Researcher: The target is a GRAM domain-containing protein from Methanomicrobiales: MESLQEDEQIIVQDTGKSDFFGKGTLYLTTRRLVFEVGEGGLLSRSTETRIDQPVESISSFSAAGRRILVVHFEGNMEPSTLHIDNPEKWETAIRSVMVMSGGT

The starting binder is a nanobody: QVQLVESGGGLVQAGGSLRLSCAASGYISEKRVFGWFRQAPGKEREGVAAMGDDVSFTLYADSVKGRFTISRDKGKNTVYLQMDSLKPEDTATYYCAAQDVKNKPLKILQWGQGTQVTVSS

Predicted starting complex, target first:
Amino acid sequence: MESLQEDEQIIVQDTGKSDFFGKGTLYLTTRRLVFEVGEGGLLSRSTETRIDQPVESISSFSAAGRRILVVHFEGNMEPSTLHIDNPEKWETAIRSVMVMSGGT
Amino acid sequence: QVQLVESGGGLVQAGGSLRLSCAASGYISEKRVFGWFRQAPGKEREGVAAMGDDVSFTLYADSVKGRFTISRDKGKNTVYLQMDSLKPEDTATYYCAAQDVKNKPLKILQWGQGTQVTVSS
Repeated sequence: MESLQEDEQIIVQDTGKSDFFGKGTLYLTTRRLVFEVGEGGLLSRSTETRIDQPVESISSFSAAGRRILVVHFEGNMEPSTLHIDNPEKWETAIRSVMVMSGGT
Repeated sequence: QVQLVESGGGLVQAGGSLRLSCAASGYISEKRVFGWFRQAPGKEREGVAAMGDDVSFTLYADSVKGRFTISRDKGKNTVYLQMDSLKPEDTATYYCAAQDVKNKPLKILQWGQGTQVTVSS
């Protein structure tokens, strides 16, 4: 993953697959949802970021099967379809970050 | 509809503790995220802590991390905020809220009257 911001913490991470970008690692942080393709961990230079979206830009998200998370970002015509374990856990995590940041 | 009632606020000296309660009544959906919020005079309401029904996630604002603990009773519709090592900066009206996890607008369904916490130096 690209360098974390100073007050940013990783909430959930797991390996997965994007329909468009292929295999990678999905991260939800206290600020954003990030998908990196390639092998590596935090600060690895062997990976490339393909999704890097603030949580505020997520217009909808849902578990659409046992291993599918669908996420819509503001301004994007097409959803991001992510194959990931426990997509309901990701729904709960995303909602929790949204509640903390958008409770007004 | 769900109604949320906060209680447990009061006046406490710095370094003290309080435990807030948020009782939910009415219709309850299956999965929710619960949040505690606070608003000091002249400031915007800010998120303090959040947790999901399955308790696998808890989130805290940096300003309260290590001092506040969100929790709930299994099987009950009550969420708690344990506040330790209180500081005058924690003075605010505290609110709870709940939101369904699945694909709902980000609208917090109801805000209660809140419970006042005042921390004196």

Where does it sit?

Modeller: Mainly along the target helix running from K89 to M100. Numbering each chain sequentially, without an antibody scheme, binder V33, F37, A50, F57 and L59 lie against that helix. CDR3 makes backbone hydrogen bonds to target R95, and binder K102 pairs with target E91. All structures and binding effects here are predictions; none of these nanobodies has been made or assayed.

Researcher: What happens with V33L and F57L?

Modeller: Predicted binding is much weaker, so the starting design remains the parent, the design that further mutations build on. Its V33 touches target R95, S96 and V99, while its F57 covers target V12, K89, T92 and A93. The mutant has no reliable placement. Both mutations keep hydrophobic character, which suggests that shape matters at one or both positions.

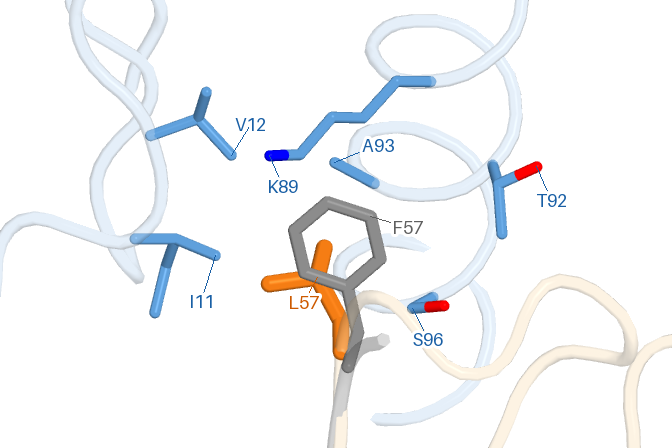
F57L laid onto the parent's pose near target V12, K89, T92 and A93, with the old side chain gray, the new one orange and target residues blue. Dashes in these pictures mark polar contacts in a single prediction; the text follows the consensus of the predictions, so the two can differ.

Researcher: And G35R with A50K?

Modeller: This mutant is predicted to bind far more weakly, and is dropped. Binder G35 only grazes target V99, and binder A50 rests on target M100. Long, charged side chains probably suit this hydrophobic patch poorly, though their positions are uncertain.

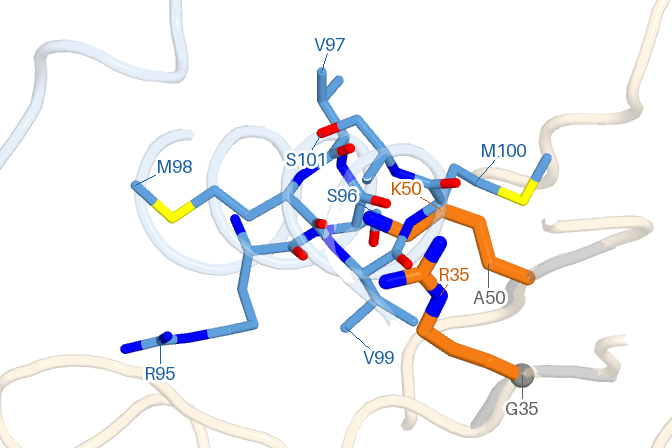
A50K and G35R overlaid on the parent's pose, beside target S96, V99 and M100.

Researcher: What about S56E and N103D?

Modeller: Predicted binding is stronger, and both enter the parent. Binder position 56, previously without a steady contact, forms a salt bridge with target K89. Binder D103 makes a backbone hydrogen bond to target R95, which the asparagine hardly reached. Binder Q99 also gains a hydrogen bond to that arginine, and binder P105 settles against target S60 and F61. Placing acids near basic target residues plausibly helps, but neither mutation is isolated.

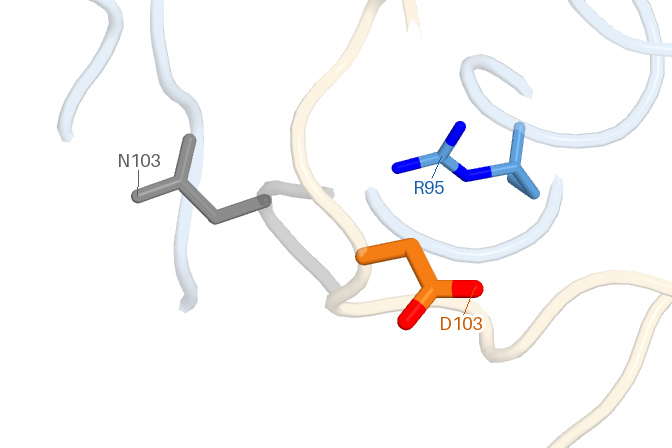
N103D beside target R95, with the old binder laid onto the new pose.

Researcher: How do F57D, L59Y and L106S fare?

Modeller: Much weaker binding is predicted, and the parent stays. Its F57 covers a patch including target I11, V12 and A93, its L59 lies on target S96 and V97, and its L106 brushes target E74. No dependable pose emerges for the mutant. Burying aspartate where the ring sat could be costly, although the other mutations may contribute.

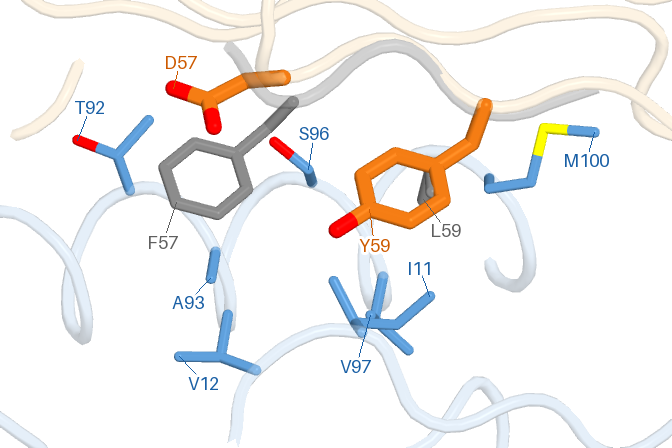
L59Y and F57D on the parent's pose, near target I11, A93, S96 and V97.

Researcher: Suppose we combine F57I, V101S and P105F.

Modeller: Predicted binding is weaker, so none is kept. Binder I57 retains target K89, T92 and A93 but misses I11 and V12. Binder S101 keeps the backbone hydrogen bond to target R95, yet loses valine's packing against target E91 and T92. Binder F105 gives up proline's contacts with target I58 through F61 and M98. The salt bridge to target K89 also goes, and new contacts elsewhere apparently cannot compensate.

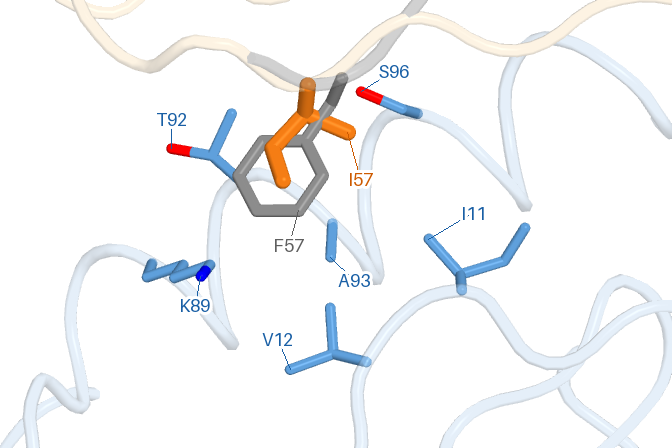
F57I among target I11, V12, K89, T92 and A93.

Researcher: What do L59W and L109N do?

Modeller: They make predicted binding far weaker and are discarded. In the parent, L59 meets target S96 and V97, while L109 skims target V99, G102 and G103. Tryptophan may be too bulky here, but without a trustworthy mutant pose that remains a guess.

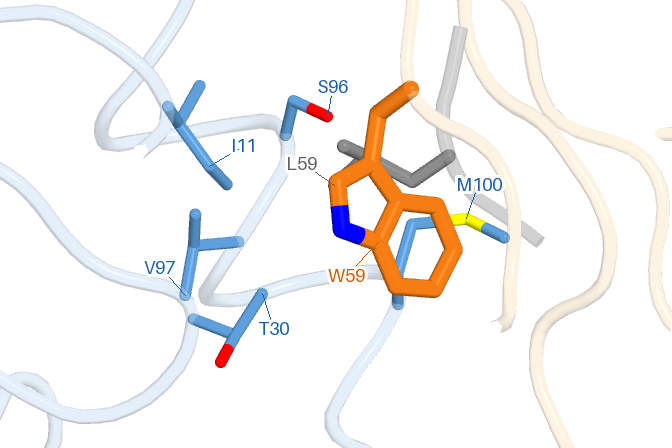
L59W near target I11, S96, V97 and M100.

Researcher: And A50V with L106R?

Modeller: The prediction is stronger binding, and this becomes the parent. Where alanine touched only target M100, binder V50 also reaches target S96 and V99, seemingly filling spare room. Binder R106 turns a glancing contact with target E74 into a salt bridge. Either or both may account for the gain, which comes despite losing the bridge from binder E56 to target K89.

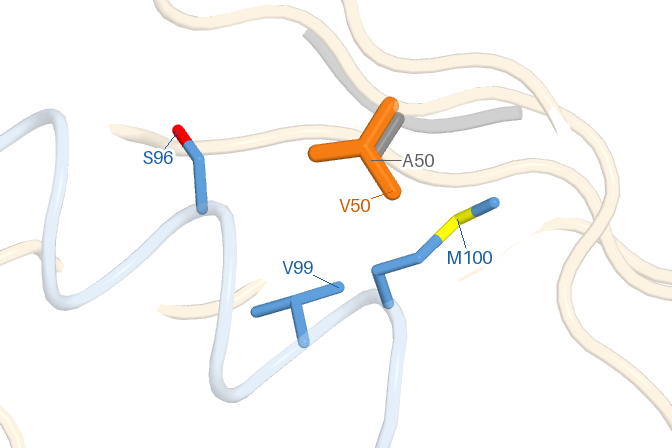
A50V against target S96, V99 and M100.

Researcher: What follows from V50T and L59D?

Modeller: Far weaker predicted binding, so the parent stands. Its V50 packs against target S96, V99 and M100, and its L59 against target I11, S96, V97 and M100. The mutant cannot be placed confidently. A hydroxyl and a carboxylate would probably shed water on this largely nonpolar surface without finding adequate partners.

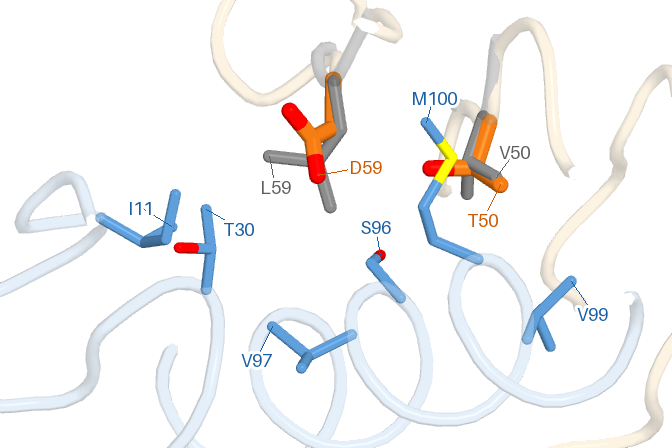
L59D and V50T superimposed on the parent's pose, by target I11, V97, V99 and M100.

Researcher: How about F57G and L109R?

Modeller: Binding is predicted to be much weaker, and neither is retained. Glycine abandons the ring's contacts with target I11, V12, K89 and A93, merely brushing S96. Binder R109 loses leucine's contact with target G102, and binder V101 comes off target E91 and T92. Binder R106 gains contacts, but the lost packing seems to outweigh them.

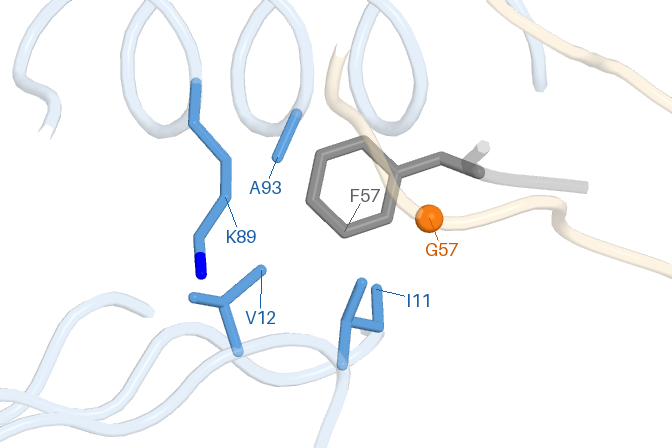
F57G beside target I11, V12, K89 and A93.

Researcher: And F57Y paired with V101I?

Modeller: Predicted binding comes out weaker, leaving the parent unchanged. Binder I101 keeps valine's contacts with target E91, T92 and R95. Binder Y57 holds target K89 and A93 and adds T92, but loses I11 and V12. Its hydroxyl may suit that nonpolar corner poorly, although the isoleucine could also carry a cost.

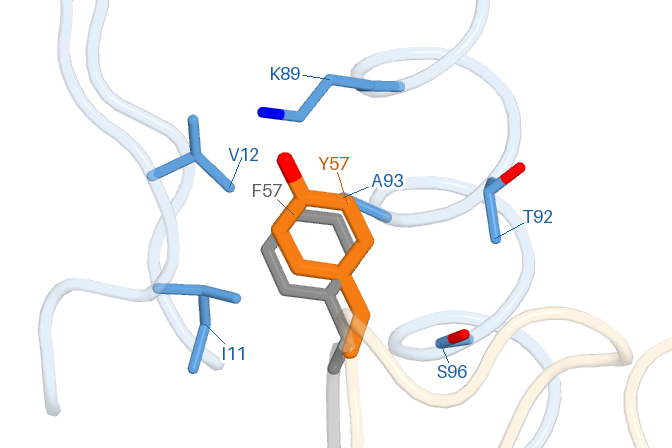
F57Y with target I11, V12, K89, T92 and A93.

Researcher: What if F57Y comes with G35Y instead?

Modeller: Then predicted binding is far weaker than the parent's, and the pair is dropped. Binder Y35 packs against target S96 and V99, where glycine scarcely made contact, but the pose shifts and binder V33 loses its hold on the helix. Binder Y57 keeps only target I11 of the old partners, adding a hydrogen bond to target S96. Bulk at binder position 35 may push the nanobody out of place.

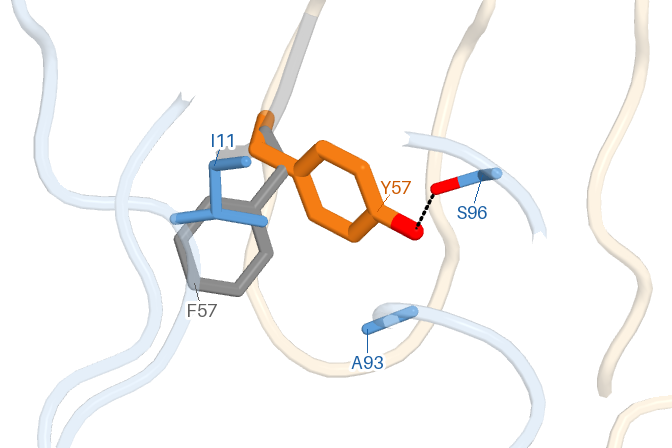
F57Y near target I11, A93 and S96, with the old binder overlaid on the new pose.

Researcher: What about F57W and L59V?

Modeller: These give much weaker predicted binding and are not carried forward. Binder W57 touches target I11, T92 and A93 but loses V12 and K89. Binder V59 reaches only target M100, giving up I11, S96 and V97. A larger ring apparently cannot make up for a shorter neighbour, and may itself fit poorly.

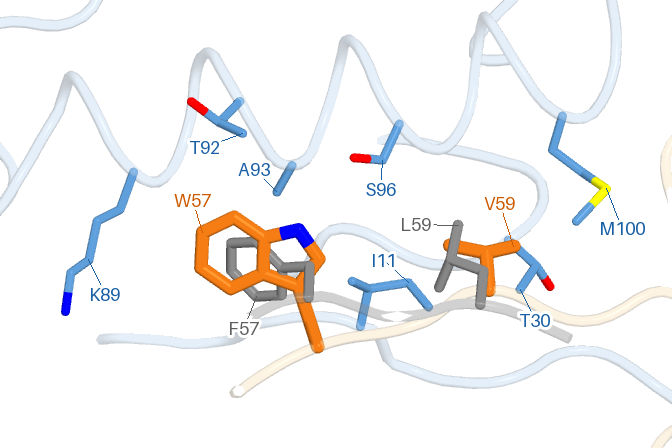
F57W and L59V beside target I11, T92, A93 and M100.

Researcher: How does the mutant with G52N and D54G compare?

Modeller: Its predicted binding is much weaker, so the parent holds. Binder N52 goes from glycine's light touch on target T92 to packing there and hydrogen bonding to target S96. Binder G54 grazes target T92, where aspartate had no steady contact. Meanwhile, binder V101 loses its packing and binder K102 its salt bridge with target E91. The local gains in CDR2 seem to come at CDR3's expense.

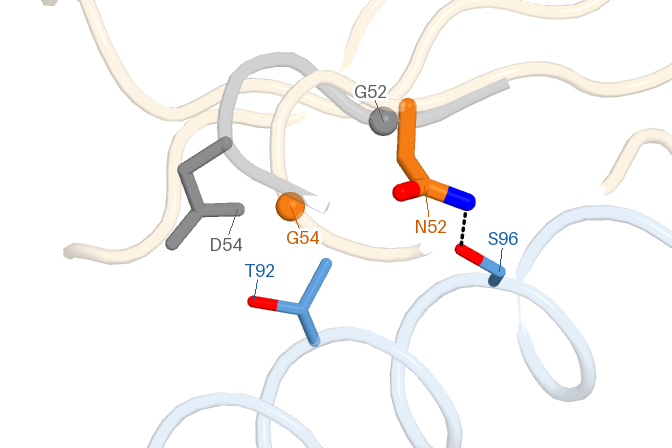
G52N and D54G next to target T92 and S96.

Researcher: And F57W, K104R and R106Y together?

Modeller: Far weaker binding is expected, and all three are set aside. The parent has F57 on the patch around target I11, K104 making a backbone hydrogen bond to target R95, and R106 paired with target E74. Tyrosine cannot supply that salt bridge, and tryptophan may crowd the patch, but the mutant's pose is too uncertain to tell.

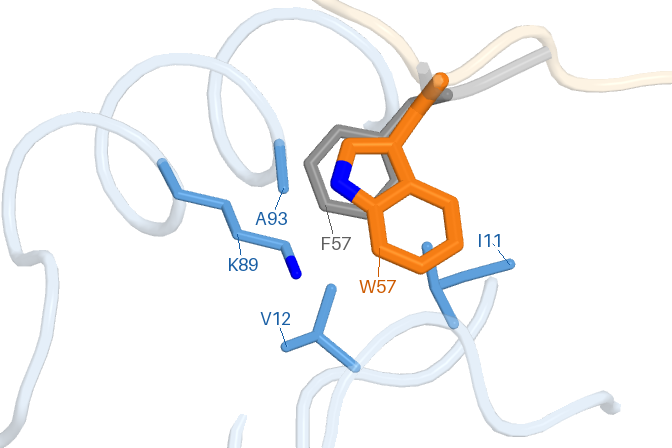
F57W near target I11, V12, K89 and A93.

Researcher: What does K104R do alongside P105V?

Modeller: Predicted binding is about the same, and the parent is retained. Binder V105 matches proline's contacts with target S59, F61 and M98. Binder R104 loses the backbone hydrogen bond to target R95, while binder E56 regains its bridge to target K89. These changes may be minor, or may cancel.

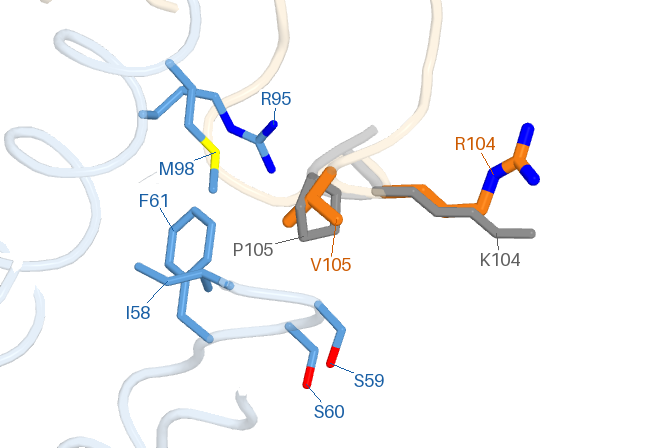
P105V and K104R by target S59, F61, R95 and M98.

Researcher: And P105V with D100R and I108D?

Modeller: This combination has stronger predicted binding and becomes the parent. Binder R100 keeps the backbone hydrogen bond to target R95, and binder V105 keeps proline's partners. Neither residue at binder position 108 steadily touches the target. Binder L109 gains target V99, while binder K104 loses its bond to target R95. These contacts do not clearly explain the improvement.

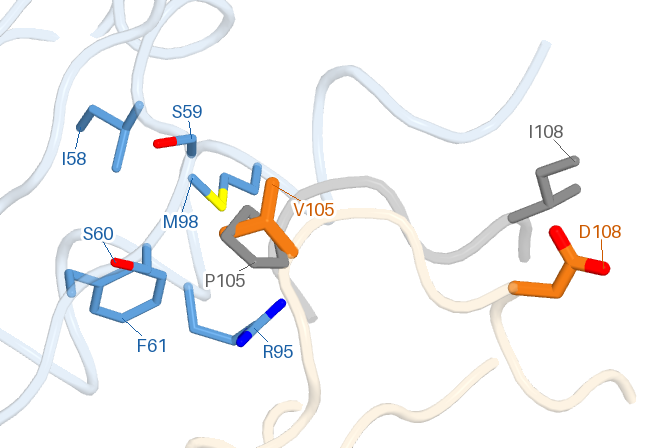
P105V and I108D, shown with target S59, F61, R95 and M98.

Researcher: What happens with V50Y and G52L?

Modeller: Predicted binding becomes much weaker, so neither stays. Binder V50 already fits against target S96, V99 and M100, and binder G52 lies just within reach of target T92 and S96. Enlarging both probably crowds the helix, though there is no reliable pose to show it.

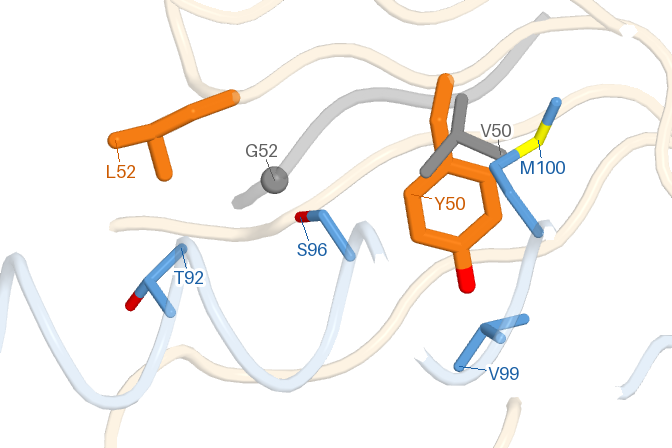
V50Y and G52L beside target T92, S96, V99 and M100.

Researcher: How about G52S and V55G?

Modeller: Stronger binding is predicted, and both are kept. Binder S52 touches target T92 and S96 as lightly as glycine did, while binder G55 loses valine's packing on target T92. Binder E56 now packs against target K89 and restores that salt bridge, and binder D62 meets target D7. However, binder K31 loses its bridge to target E88, and binder L59 leaves target S96. Glycine might let the loop settle differently, but the cause is unresolved.

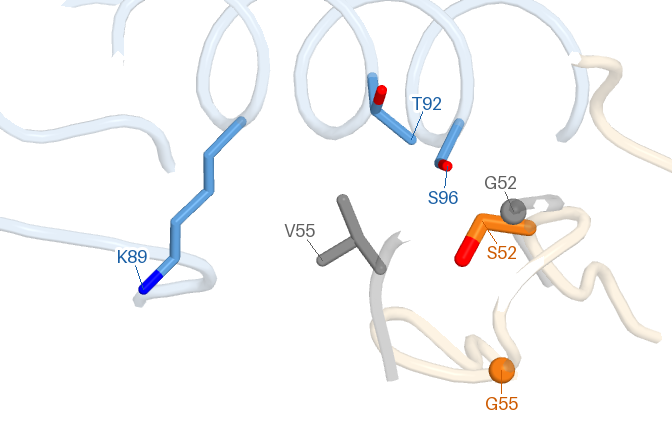
G52S and V55G near target K89, T92 and S96.

Researcher: Which design is best overall?

Modeller: That last mutant, with a confidently modelled interface and much stronger predicted binding than the start. It carries A50V, G52S, V55G, S56E, D100R, N103D, P105V, L106R and I108D: QVQLVESGGGLVQAGGSLRLSCAASGYISEKRVFGWFRQAPGKEREGVAVMSDDGEFTLYADSVKGRFTISRDKGKNTVYLQMDSLKPEDTATYYCAAQRVKDKVRKDLQWGQGTQVTVSS

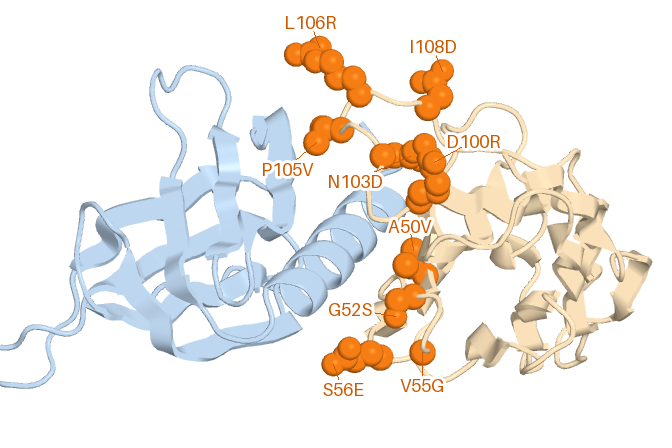
The final complex, with the target pale blue, the binder pale orange and side chains that differ from the start as orange spheres.

Researcher: So what does this target want from a binder?

Modeller: The predictions favor closely fitted hydrophobic side chains along its helix: binder V33, F37 and V50 around target V99, with binder F57 and L59 reaching target I11. Every mutant replacing F57 or L59 has weaker predicted binding, although each carries other mutations too.

In CDR3, they favor backbone hydrogen bonds to target R95, valine at 101 against target E91 and T92, and proline or valine at 105 against target F61 and M98. Complementary charges surround this core, with binder E56, K102 and R106 meeting target K89, E91 and E74 respectively.

They argue against charge at binder positions 50, 57 and 59, and against bulky residues at 35, 50 and 52. Glycine at 35 and glycine or serine at 52 appear to leave room for the rest of the interface to stay seated.